# Substitutions in a minibinder against an archaeal exosome subunit

The starting design was a 79-residue minibinder whose second and third helices lay across the β-strands of an exosome subunit from Methanopyri. All structures and binding outcomes described here were computed, not measured.

Target sequence: MSRVPVNRITARVIAHATEDETKVMKALRTVLGDVLDEDDVNIEFMYAEGHHGNPITIIQVDLDKNKHLRKVLEHWEKNLPEEEREHMWEDIERRIDDKGNLYLRFDKQRAYMGELRLSEADDVIRVKVNLESYPASREGGMRTLKKLDAFSSEG

Starting binder sequence: MKETYEKLKKRELSYGEKEDLFFELRDFLKAFSPTDGEKREQINELIYLFAQYERTGSPEDEDKLINLMLIVIKEVINQ

This is the structural model for those sequences.
């Protein structure tokens, strides 16, 4: 089983007091795929109460096992539209940090409806992809990203 | 931690660095909080402000988060 050149994928989304957490989990499943059905996936719920007693929940999925990472990359390869890949590459300098992390934001409401769409809006699912490079760097991360079929923008 | 404190005060931390710091400070507070109500309240406020900053990205929400993080860092340093 070949190793994917990604060390970790973290996804995080906020469920507000008026939202059904089941619907928010459905949106996460659109973004990450059926990896969320695996028994050994780490999902953390962080609860807080706001100033007027309104609860808020941060839901975080943290993946570092090769089998899980492969499933997510295959999900994106199949389901991330070409137009969204082009949008990612147009702004790529803002999306990769000095440690080789790729940051993507997906529209939460579109994800609930089954659509993978990158967004600059407020209500998003935040995804961080730690791209393997040695040493960890922006340039190394960029080279790794270019090798991933999941994000290829050429047909 | 003193270097991180100065960078945070000057608004020199990247988003990813603030994210890492949020989890580090949350974990610090949890280590002291099983029976400490003040630490539990700080955890609640830290999570709330982080969520608001992530939702809006506004300078106002960032300031609120940074100000609380500066308070908690001082507690780490004085430990």
């Amino acid at each position: 089983m070949s190793r994917v050149p990604v060390n970790r994928i973290t996804a995080r989304v906020i469920a507000h007091a008026t939202e059904d957490e089941t619907k928010v989990m459905k949106a996460l499943r659109t973004v990450l795929g059926d990896v969320l059905d695996e028994d050994d996936v780490n999902i953390e719920f962080m609860y807080a109460e706001g100033h007027h007693g309104n609860p808020i929940t941060i839901i975080q999925v943290d993946l570092d096992k090769n089998k899980h990472l492969r499933k997510v990359l295959e999900h994106w390869e199949k389901n991330l539209p070409e137009e969204e890949r082009e949008h990612m590459w147009e702004d790529i300098e803002r999306r990769i940090d000095d440690k080789g992390n790729l940051y993507l934001r997906f529209d939460k409401q579109r994800a609930y409806m089954g659509e993978l769409r990158l967004s600059e809006a407020d209500d998003v699912i935040r995804v961080k992809v730690n791209l393997e490079s040695y040493p960890a760097s922006r340039e190394g991360g960029m080279r790794t990203l270019k090798k991933l079929d999941a994000f290829s923008s050429e047909g | 931690m003193k270097e991180t404190y100065e960078k945070l005060k000057k608004r020199e931390l990247s988003y990813g660095e603030k994210e890492d710091l949020f989890f580090e400070l949350r974990d610090f507070l949890k280590a002291f909080s099983p029976t400490d109500g003040e630490k539990r309240e700080q955890i609640n406020e830290l999570i709330y402000l982080f969520a608001q900053y992530e939702r809006t990205g506004s300078p106002e929400d960032e300031d609120k988060l940074i100000n609380l993080m500066l308070i908690v860092i001082k507690e780490v340093i004085n430990q």

The binder's Phe22, Phe23, Ile47 and Ala51 covered a hydrophobic patch formed by the target's Ile14, Met46, Ala48, Ile56 and Ile58. Beside it, the target's Arg12 formed salt bridges with the binder's Glu19 and Glu54 and a hydrogen bond with its Tyr15.

Each candidate was made from the best design so far, called the reference, and compared with it. Substitutions always refer to the binder.

## Asp20Glu, Phe50Leu, Glu54Met and Arg55Val

The predicted effect of these substitutions was a large loss of binding. No reliable pose emerged. In the reference, Glu54 had paired with the target's Arg12 and hydrogen-bonded through backbone to Arg126, while Phe50 lay against Arg12, Arg55 against His16 and Asp20 just within reach of Lys128. Methionine cannot form a salt bridge, a plausible cost, although no single change could be blamed.

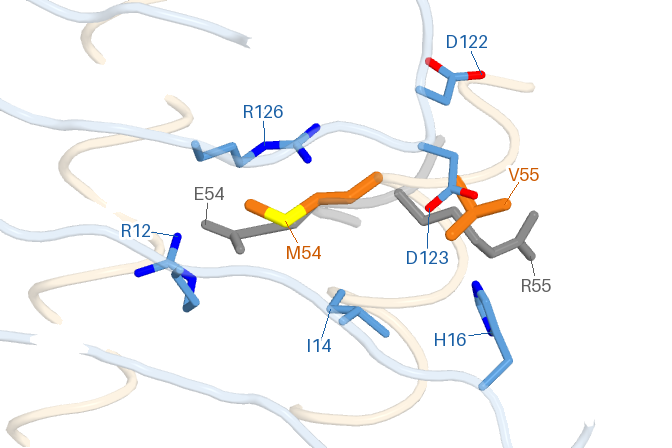
Glu54Met and Arg55Val near the target's Arg12, His16 and Arg126, with old side chains gray, new ones orange and target residues blue. Each close-up shows one of several predicted models, with close polar atoms joined by dashes; the description keeps to bonds found in a majority of the models.

## Phe22Arg, Phe23Trp, Ile47Leu and Arg55Met

After these substitutions, the binder was expected to bind far more loosely. Its pose shifted. Position 22 left the target's Met46 and placed a positive charge near Arg105 and Arg126, while Trp23 moved from Met46 and Gln60 to the surface around Arg12 and Tyr103. Leu47 kept only the target's Met46, and Met55 reached Ile14 and Ile56 as well as His16. The new packing apparently did not offset the charge repulsion and the disturbed hydrophobic center.

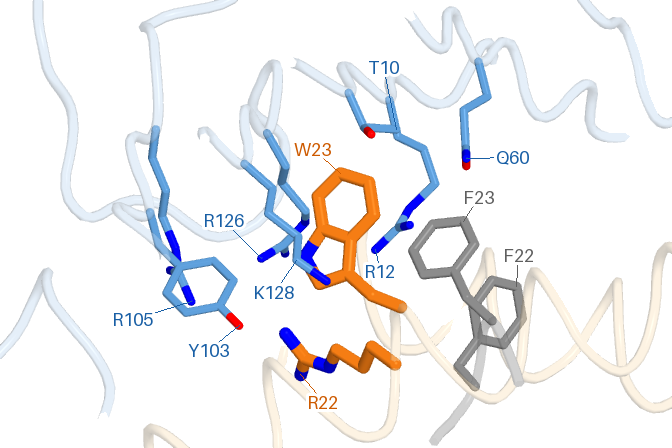
Phe23Trp and Phe22Arg near the target's Arg12, Arg105 and Arg126, with the old binder laid onto the new pose.

## Leu21Ala

The binder with Leu21Ala was a much weaker predicted hit than the reference. Neither residue made steady contact with the target, yet the binder's Phe22 lost Met46 and its Glu19 lost the salt bridge to Lys128, while other contacts formed nearby. Leu21 may have supported helix 2 within the binder's own fold.

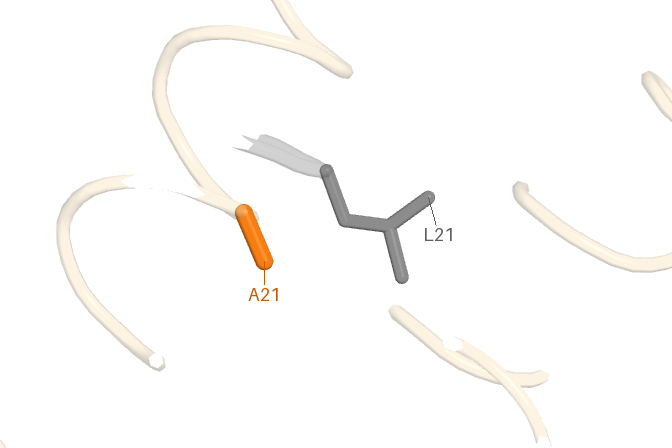
Leu21Ala, with no target residue close enough to be drawn.

## Glu19Arg

According to the prediction, the Glu19Arg variant bound far worse than the reference. Glutamate on helix 2 had formed salt bridges with the target's Arg12 and Lys128. Arginine lay against the same residues with a like charge, so repulsion and added bulk were both probable costs.

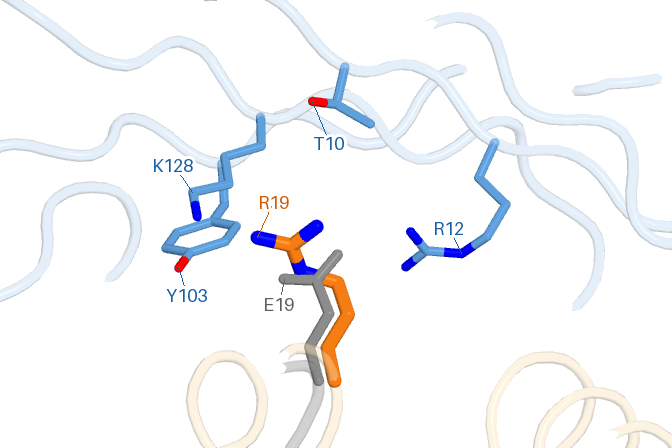
Glu19Arg beside the target's Arg12 and Lys128.

## Phe23Asn, Arg26Lys, Ile43Leu and Gln79Ser

Together, these substitutions strengthened predicted binding. Phe23 had rested on the target's Met46 and Gln60, whereas Asn23 hydrogen-bonded to Gln60, amide to amide. Lys26 kept arginine's salt bridge to the target's Glu44 and added packing against Glu44 and Met46. Positions 43 and 79 had no steady target contact before or after.

Elsewhere, the binder's Asp20 paired with Lys128 and its Lys30 with Glu44, although its Asp27 also came near that acidic residue. Better polar pairing along helix 2 may explain the gain. This candidate became the reference.

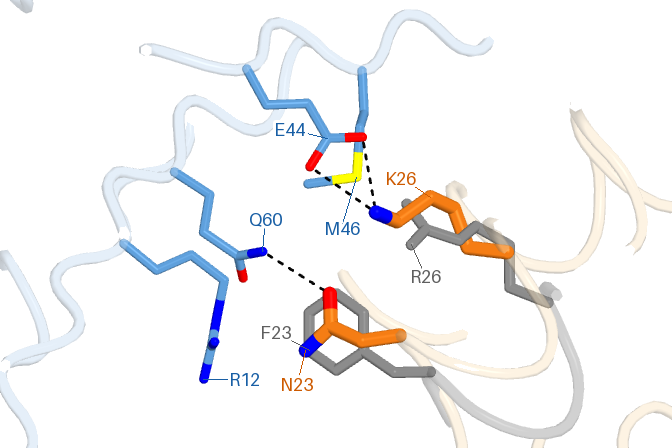
Arg26Lys and Phe23Asn near the target's Glu44, Met46 and Gln60.

## Glu19Tyr

For Glu19Tyr, the prediction was a large loss. Tyrosine hydrogen-bonded to the target's Arg12 and packed against Thr10, Arg12 and Lys128, but gave up glutamate's salt bridges. A bulky ring seemed poorly suited to this site even without a positive charge.

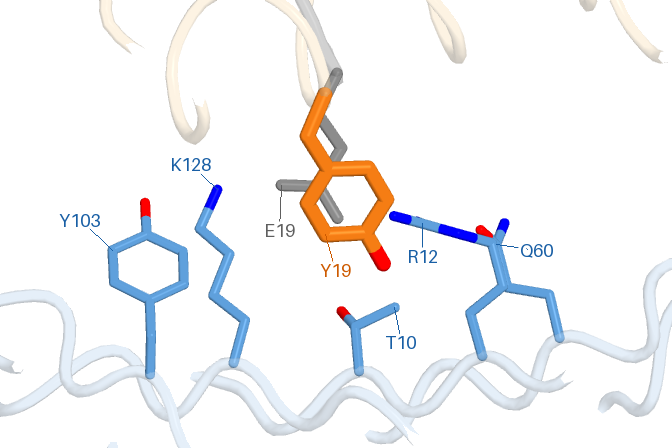
Glu19Tyr beside the target's Thr10, Arg12 and Lys128.

## Glu17Gln, Glu19Val, Ile47Met and Arg55Glu

After these substitutions, the binder was expected to bind about as before. Val19 lost the salt bridges and only grazed the target's Arg12, and Met47 kept Met46 and Ala48 but lost Ile58. Glu55 hydrogen-bonded to the target's His16 and packed against it and Ile14, where arginine had made only glancing contact. Position 17 stayed off the interface. Gains and losses may have cancelled, and the reference stood, but the salt bridges at position 19 appeared dispensable.

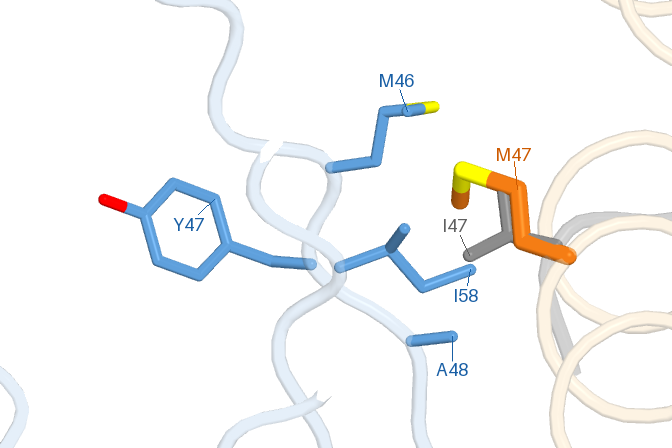
Ile47Met near the target's Met46, Ala48 and Ile58.

## Lys26Arg

The binder with Lys26Arg was a weaker predicted hit than the reference. Arginine retained the salt bridge to the target's Glu44 and the contact with Met46, but no longer packed against Glu44. This reversal isolated one of the earlier substitutions and suggested that the slimmer lysine fitted better at equal charge.

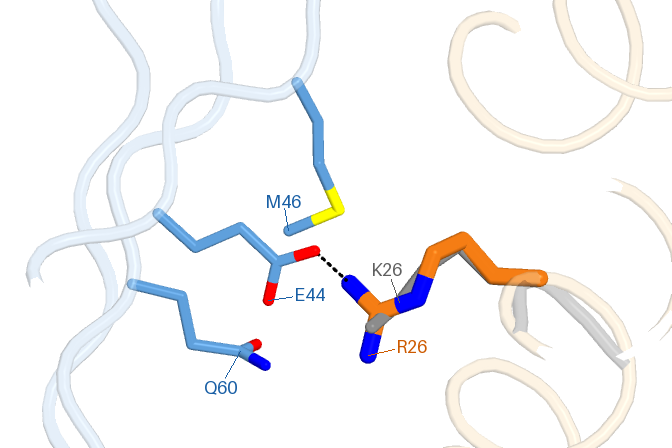
Lys26Arg beside the target's Glu44 and Met46.

## Asn23Tyr, Lys26Arg, Ile47Leu and Arg55Phe

According to the prediction, this variant bound worse than the reference. Tyr23 kept the hydrogen bond to the target's Gln60 and added one to Arg12, Leu47 kept isoleucine's partners, and Phe55 settled against His16, Asp122 and Asp123. However, Arg26 again lost packing against Glu44, and the binder's Phe22 left Met46. Since Lys26Arg was unfavorable alone, the other substitutions need not have been harmful.

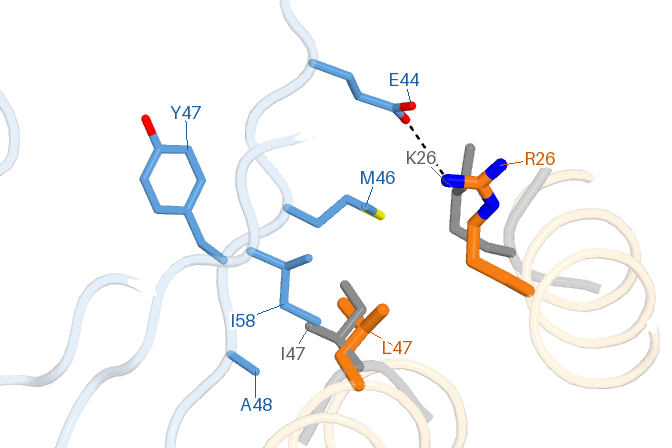
Ile47Leu and Lys26Arg near the target's Glu44, Met46, Ala48 and Ile58.

## Glu17Asp, Glu19Tyr, Phe22Thr and Lys30Glu

These substitutions greatly weakened predicted binding. The complex could not be modelled with confidence. Tyr19 had already fared badly alone, Thr22 removed the ring that had covered the target's Met46, and Glu30 reversed a charge that had paired with Glu44. Any of these could have contributed, whereas position 17 had made no steady contact.

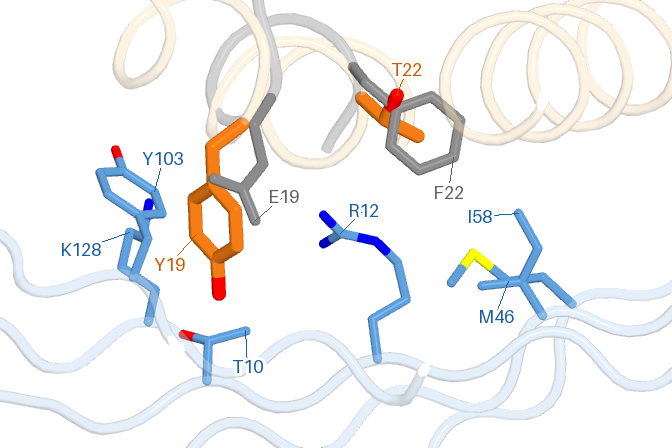
Glu19Tyr and Phe22Thr near the target's Arg12, Met46 and Lys128, with the variant laid onto the earlier design's pose.

## Phe22Arg, Asn23Gln, Glu45Ser and Ile47Met

The predicted result of these substitutions was a large loss. Again there was no dependable pose. Phe22 and Ile47 had both packed on the target's Met46, Asn23 had hydrogen-bonded to Gln60, and Glu45 to His51. Met47 had been tolerated in another combination, making the charged Arg22 at the hydrophobic patch a likelier, though unproven, cause.

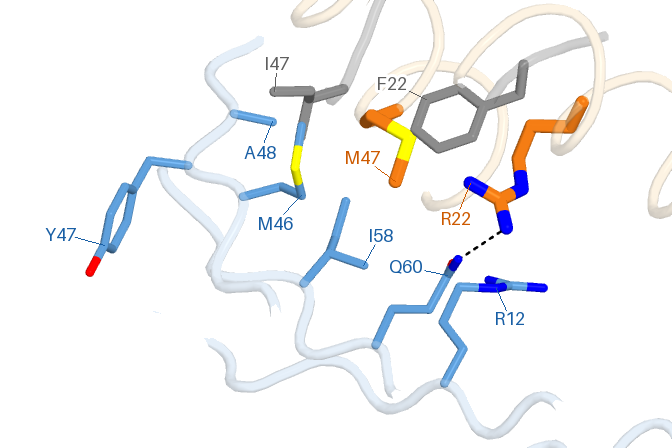
Ile47Met and Phe22Arg near the target's Met46, Ala48 and Ile58.

## Glu19Ser

After Glu19Ser, the binder was expected to bind more tightly. Serine exchanged the salt bridges to the target's Arg12 and Lys128 for a hydrogen bond to Arg12. The binder's Tyr15 moved from Tyr103 to Arg126, its Tyr48 gained contact with Glu49, and its Ala51 with Ile56.

A short polar side chain may have let the helices settle more favorably. That reading also fitted the poor showing of the larger arginine and tyrosine and the apparent tolerance of valine. This candidate became the reference.

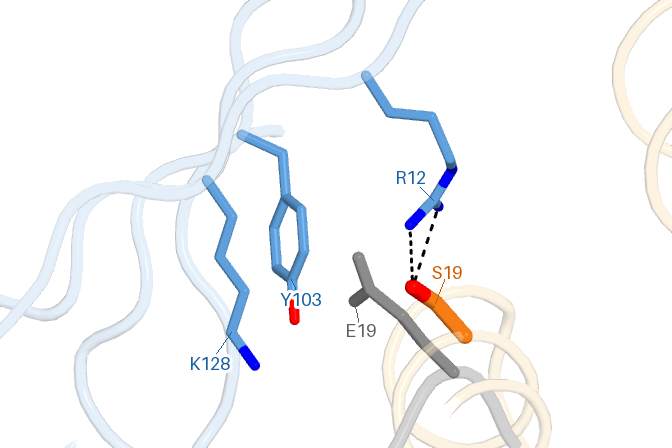
Glu19Ser near the target's Arg12, Tyr103 and Lys128.

## Asp20Tyr, Phe22Asn, Ile47Val and Tyr48Phe

The binder with these substitutions was a much weaker predicted hit. Its placement on the target was uncertain. Tyr20 removed the charge that had paired with the target's Lys128, and Phe48 removed the hydroxyl from a ring lying on Glu49 and Gly50. Asn22 and Val47 both offered less hydrophobic surface to the target's Met46, which may have undermined the center of the interface.

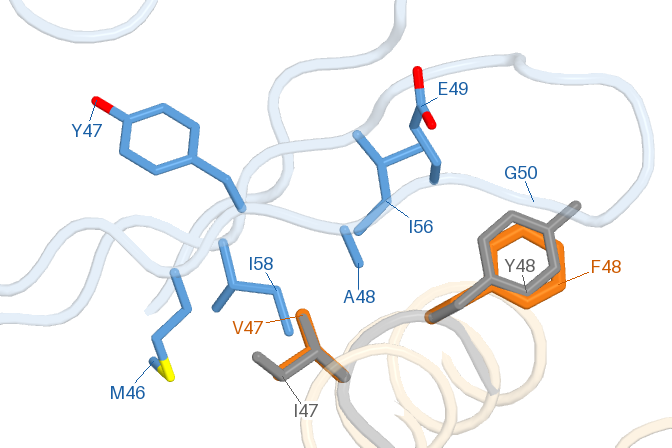
Ile47Val and Tyr48Phe near the target's Met46, Glu49, Gly50 and Ile58, with the variant laid onto the earlier design's pose.

## Glu45Met

According to the prediction, the Glu45Met variant bound about as well as the reference. Glutamate had only brushed the target's His51 in this reference, and methionine packed against it. An added contact with this loop evidently mattered little, and the substitution was not kept.

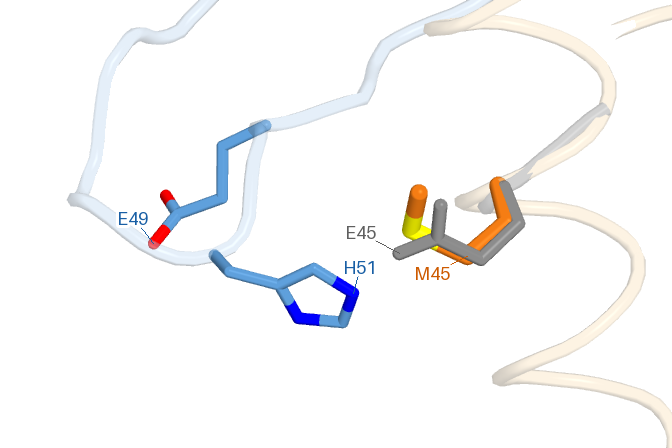
Glu45Met near the target's Glu49 and His51.

## Lys30Leu, Asn44Tyr, Ile47Val and Ala51Ser

These substitutions sharply weakened predicted binding. Leu30 lost the salt bridge to the target's Glu44, and Tyr44 lost asparagine's hydrogen bond to the backbone of Glu49. Val47 kept isoleucine's partners, while Ser51 lost the target's Ile56 and placed a hydroxyl against Ile14 and Ile58. Lost polar pairing and a polar group on the hydrophobic patch were both plausible costs.

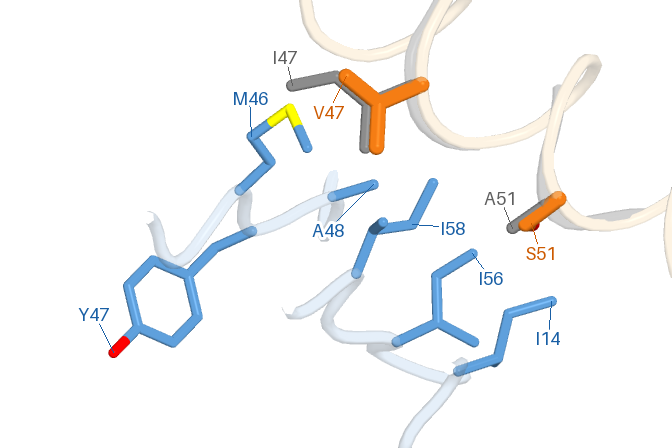
Ile47Val and Ala51Ser near the target's Ile14, Met46, Ile56 and Ile58.

## Ser19Asp, Asp20Trp, Tyr48Asn and Phe50Glu

For these substitutions, the prediction was essentially no change. The pose nevertheless shifted. Asp19 formed salt bridges with the target's Arg105 and Arg126, and Glu50, replacing a ring on Arg12, paired with Arg12 and Arg126. Trp20 traded the salt bridge to the target's Lys128 for broad packing around it, and Asn48 hydrogen-bonded to the backbone of Glu49 and His51. The binder's Phe22 lost Met46. Charge pairing may have compensated in this different arrangement, but the reference was retained.

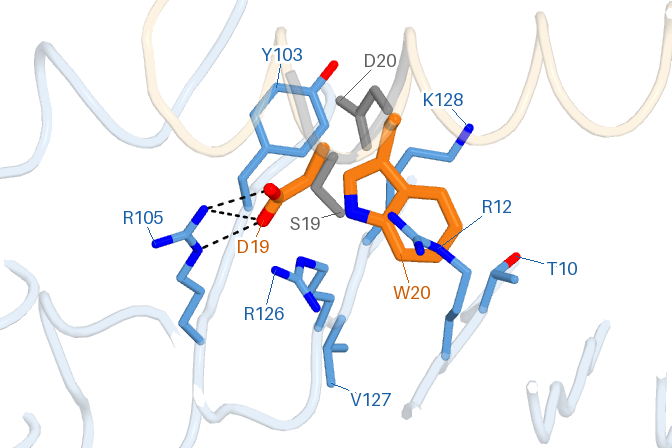
Asp20Trp and Ser19Asp near the target's Arg12, Arg105, Arg126 and Lys128, with the old binder laid onto the new pose.

## Gly16Pro

After Gly16Pro, the binder was expected to bind more loosely. Proline packed against the target's Tyr103, which glycine had scarcely reached, and the binder's Glu54 gained contact with Ile14. These contacts did not explain the loss, although proline may have constrained the backbone of helix 2 unfavorably.

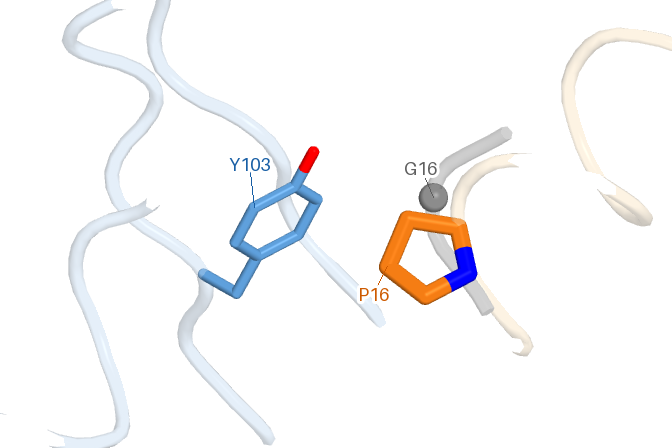
Gly16Pro beside the target's Tyr103.

## Glu54Val

The binder with Glu54Val was a much weaker predicted hit than the reference. Glutamate on helix 3 had formed salt bridges with the target's Arg12 and Arg126 and a backbone hydrogen bond with Arg126. Valine offered only packing against Ile14 and Arg126. Together with the earlier candidate carrying Glu54Met, this suggested that the site needed a negative charge.

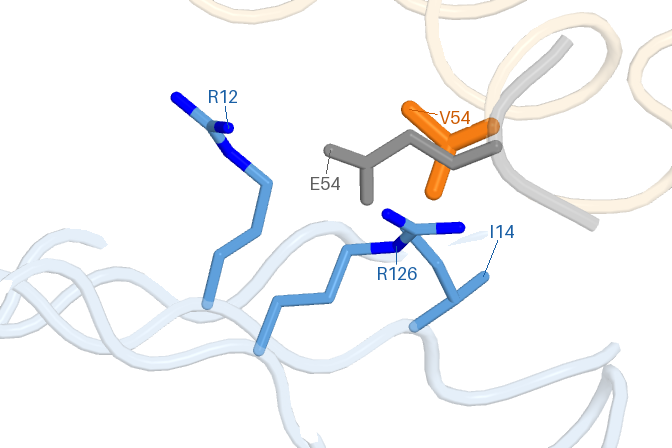
Glu54Val near the target's Arg12, Ile14 and Arg126.

## The final design and the target's preferences

The best design carried Glu19Ser, Phe23Asn, Arg26Lys, Ile43Leu and Gln79Ser. It was predicted to bind far better than the starting design, and its interface was modelled with confidence.

Final binder sequence: MKETYEKLKKRELSYGEKSDLFNELKDFLKAFSPTDGEKREQLNELIYLFAQYERTGSPEDEDKLINLMLIVIKEVINS

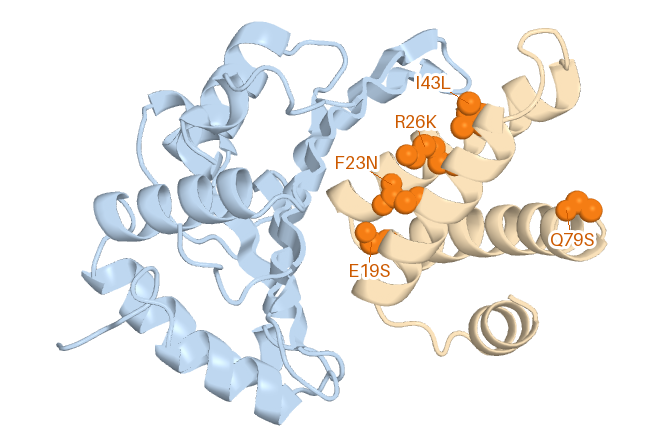
The final complex, with the target pale blue, the binder pale orange and side chains that differ from the start as orange spheres.

The predictions favored a hydrophobic center, with the binder's Phe22, Ile47 and Ala51 covering the patch around the target's Met46 and Ile58. Every candidate that replaced Phe22 fared far worse, although it was never changed alone.

Around that center, they favored well-fitted polar side chains. The clearest cases were an acidic residue at binder position 54 for the target's Arg12 and Arg126, a small serine at 19 for Arg12, and lysine rather than arginine at 26 for Glu44. The binder's Tyr15, Asp20, Asn23, Lys30 and Asn44 supplied further polar contacts, none tested by a single substitution.

The predictions disfavored bulk or positive charge at binder position 19, a nonpolar residue at 54, proline at 16, and trimming Leu21, even though it made no steady contact with the target.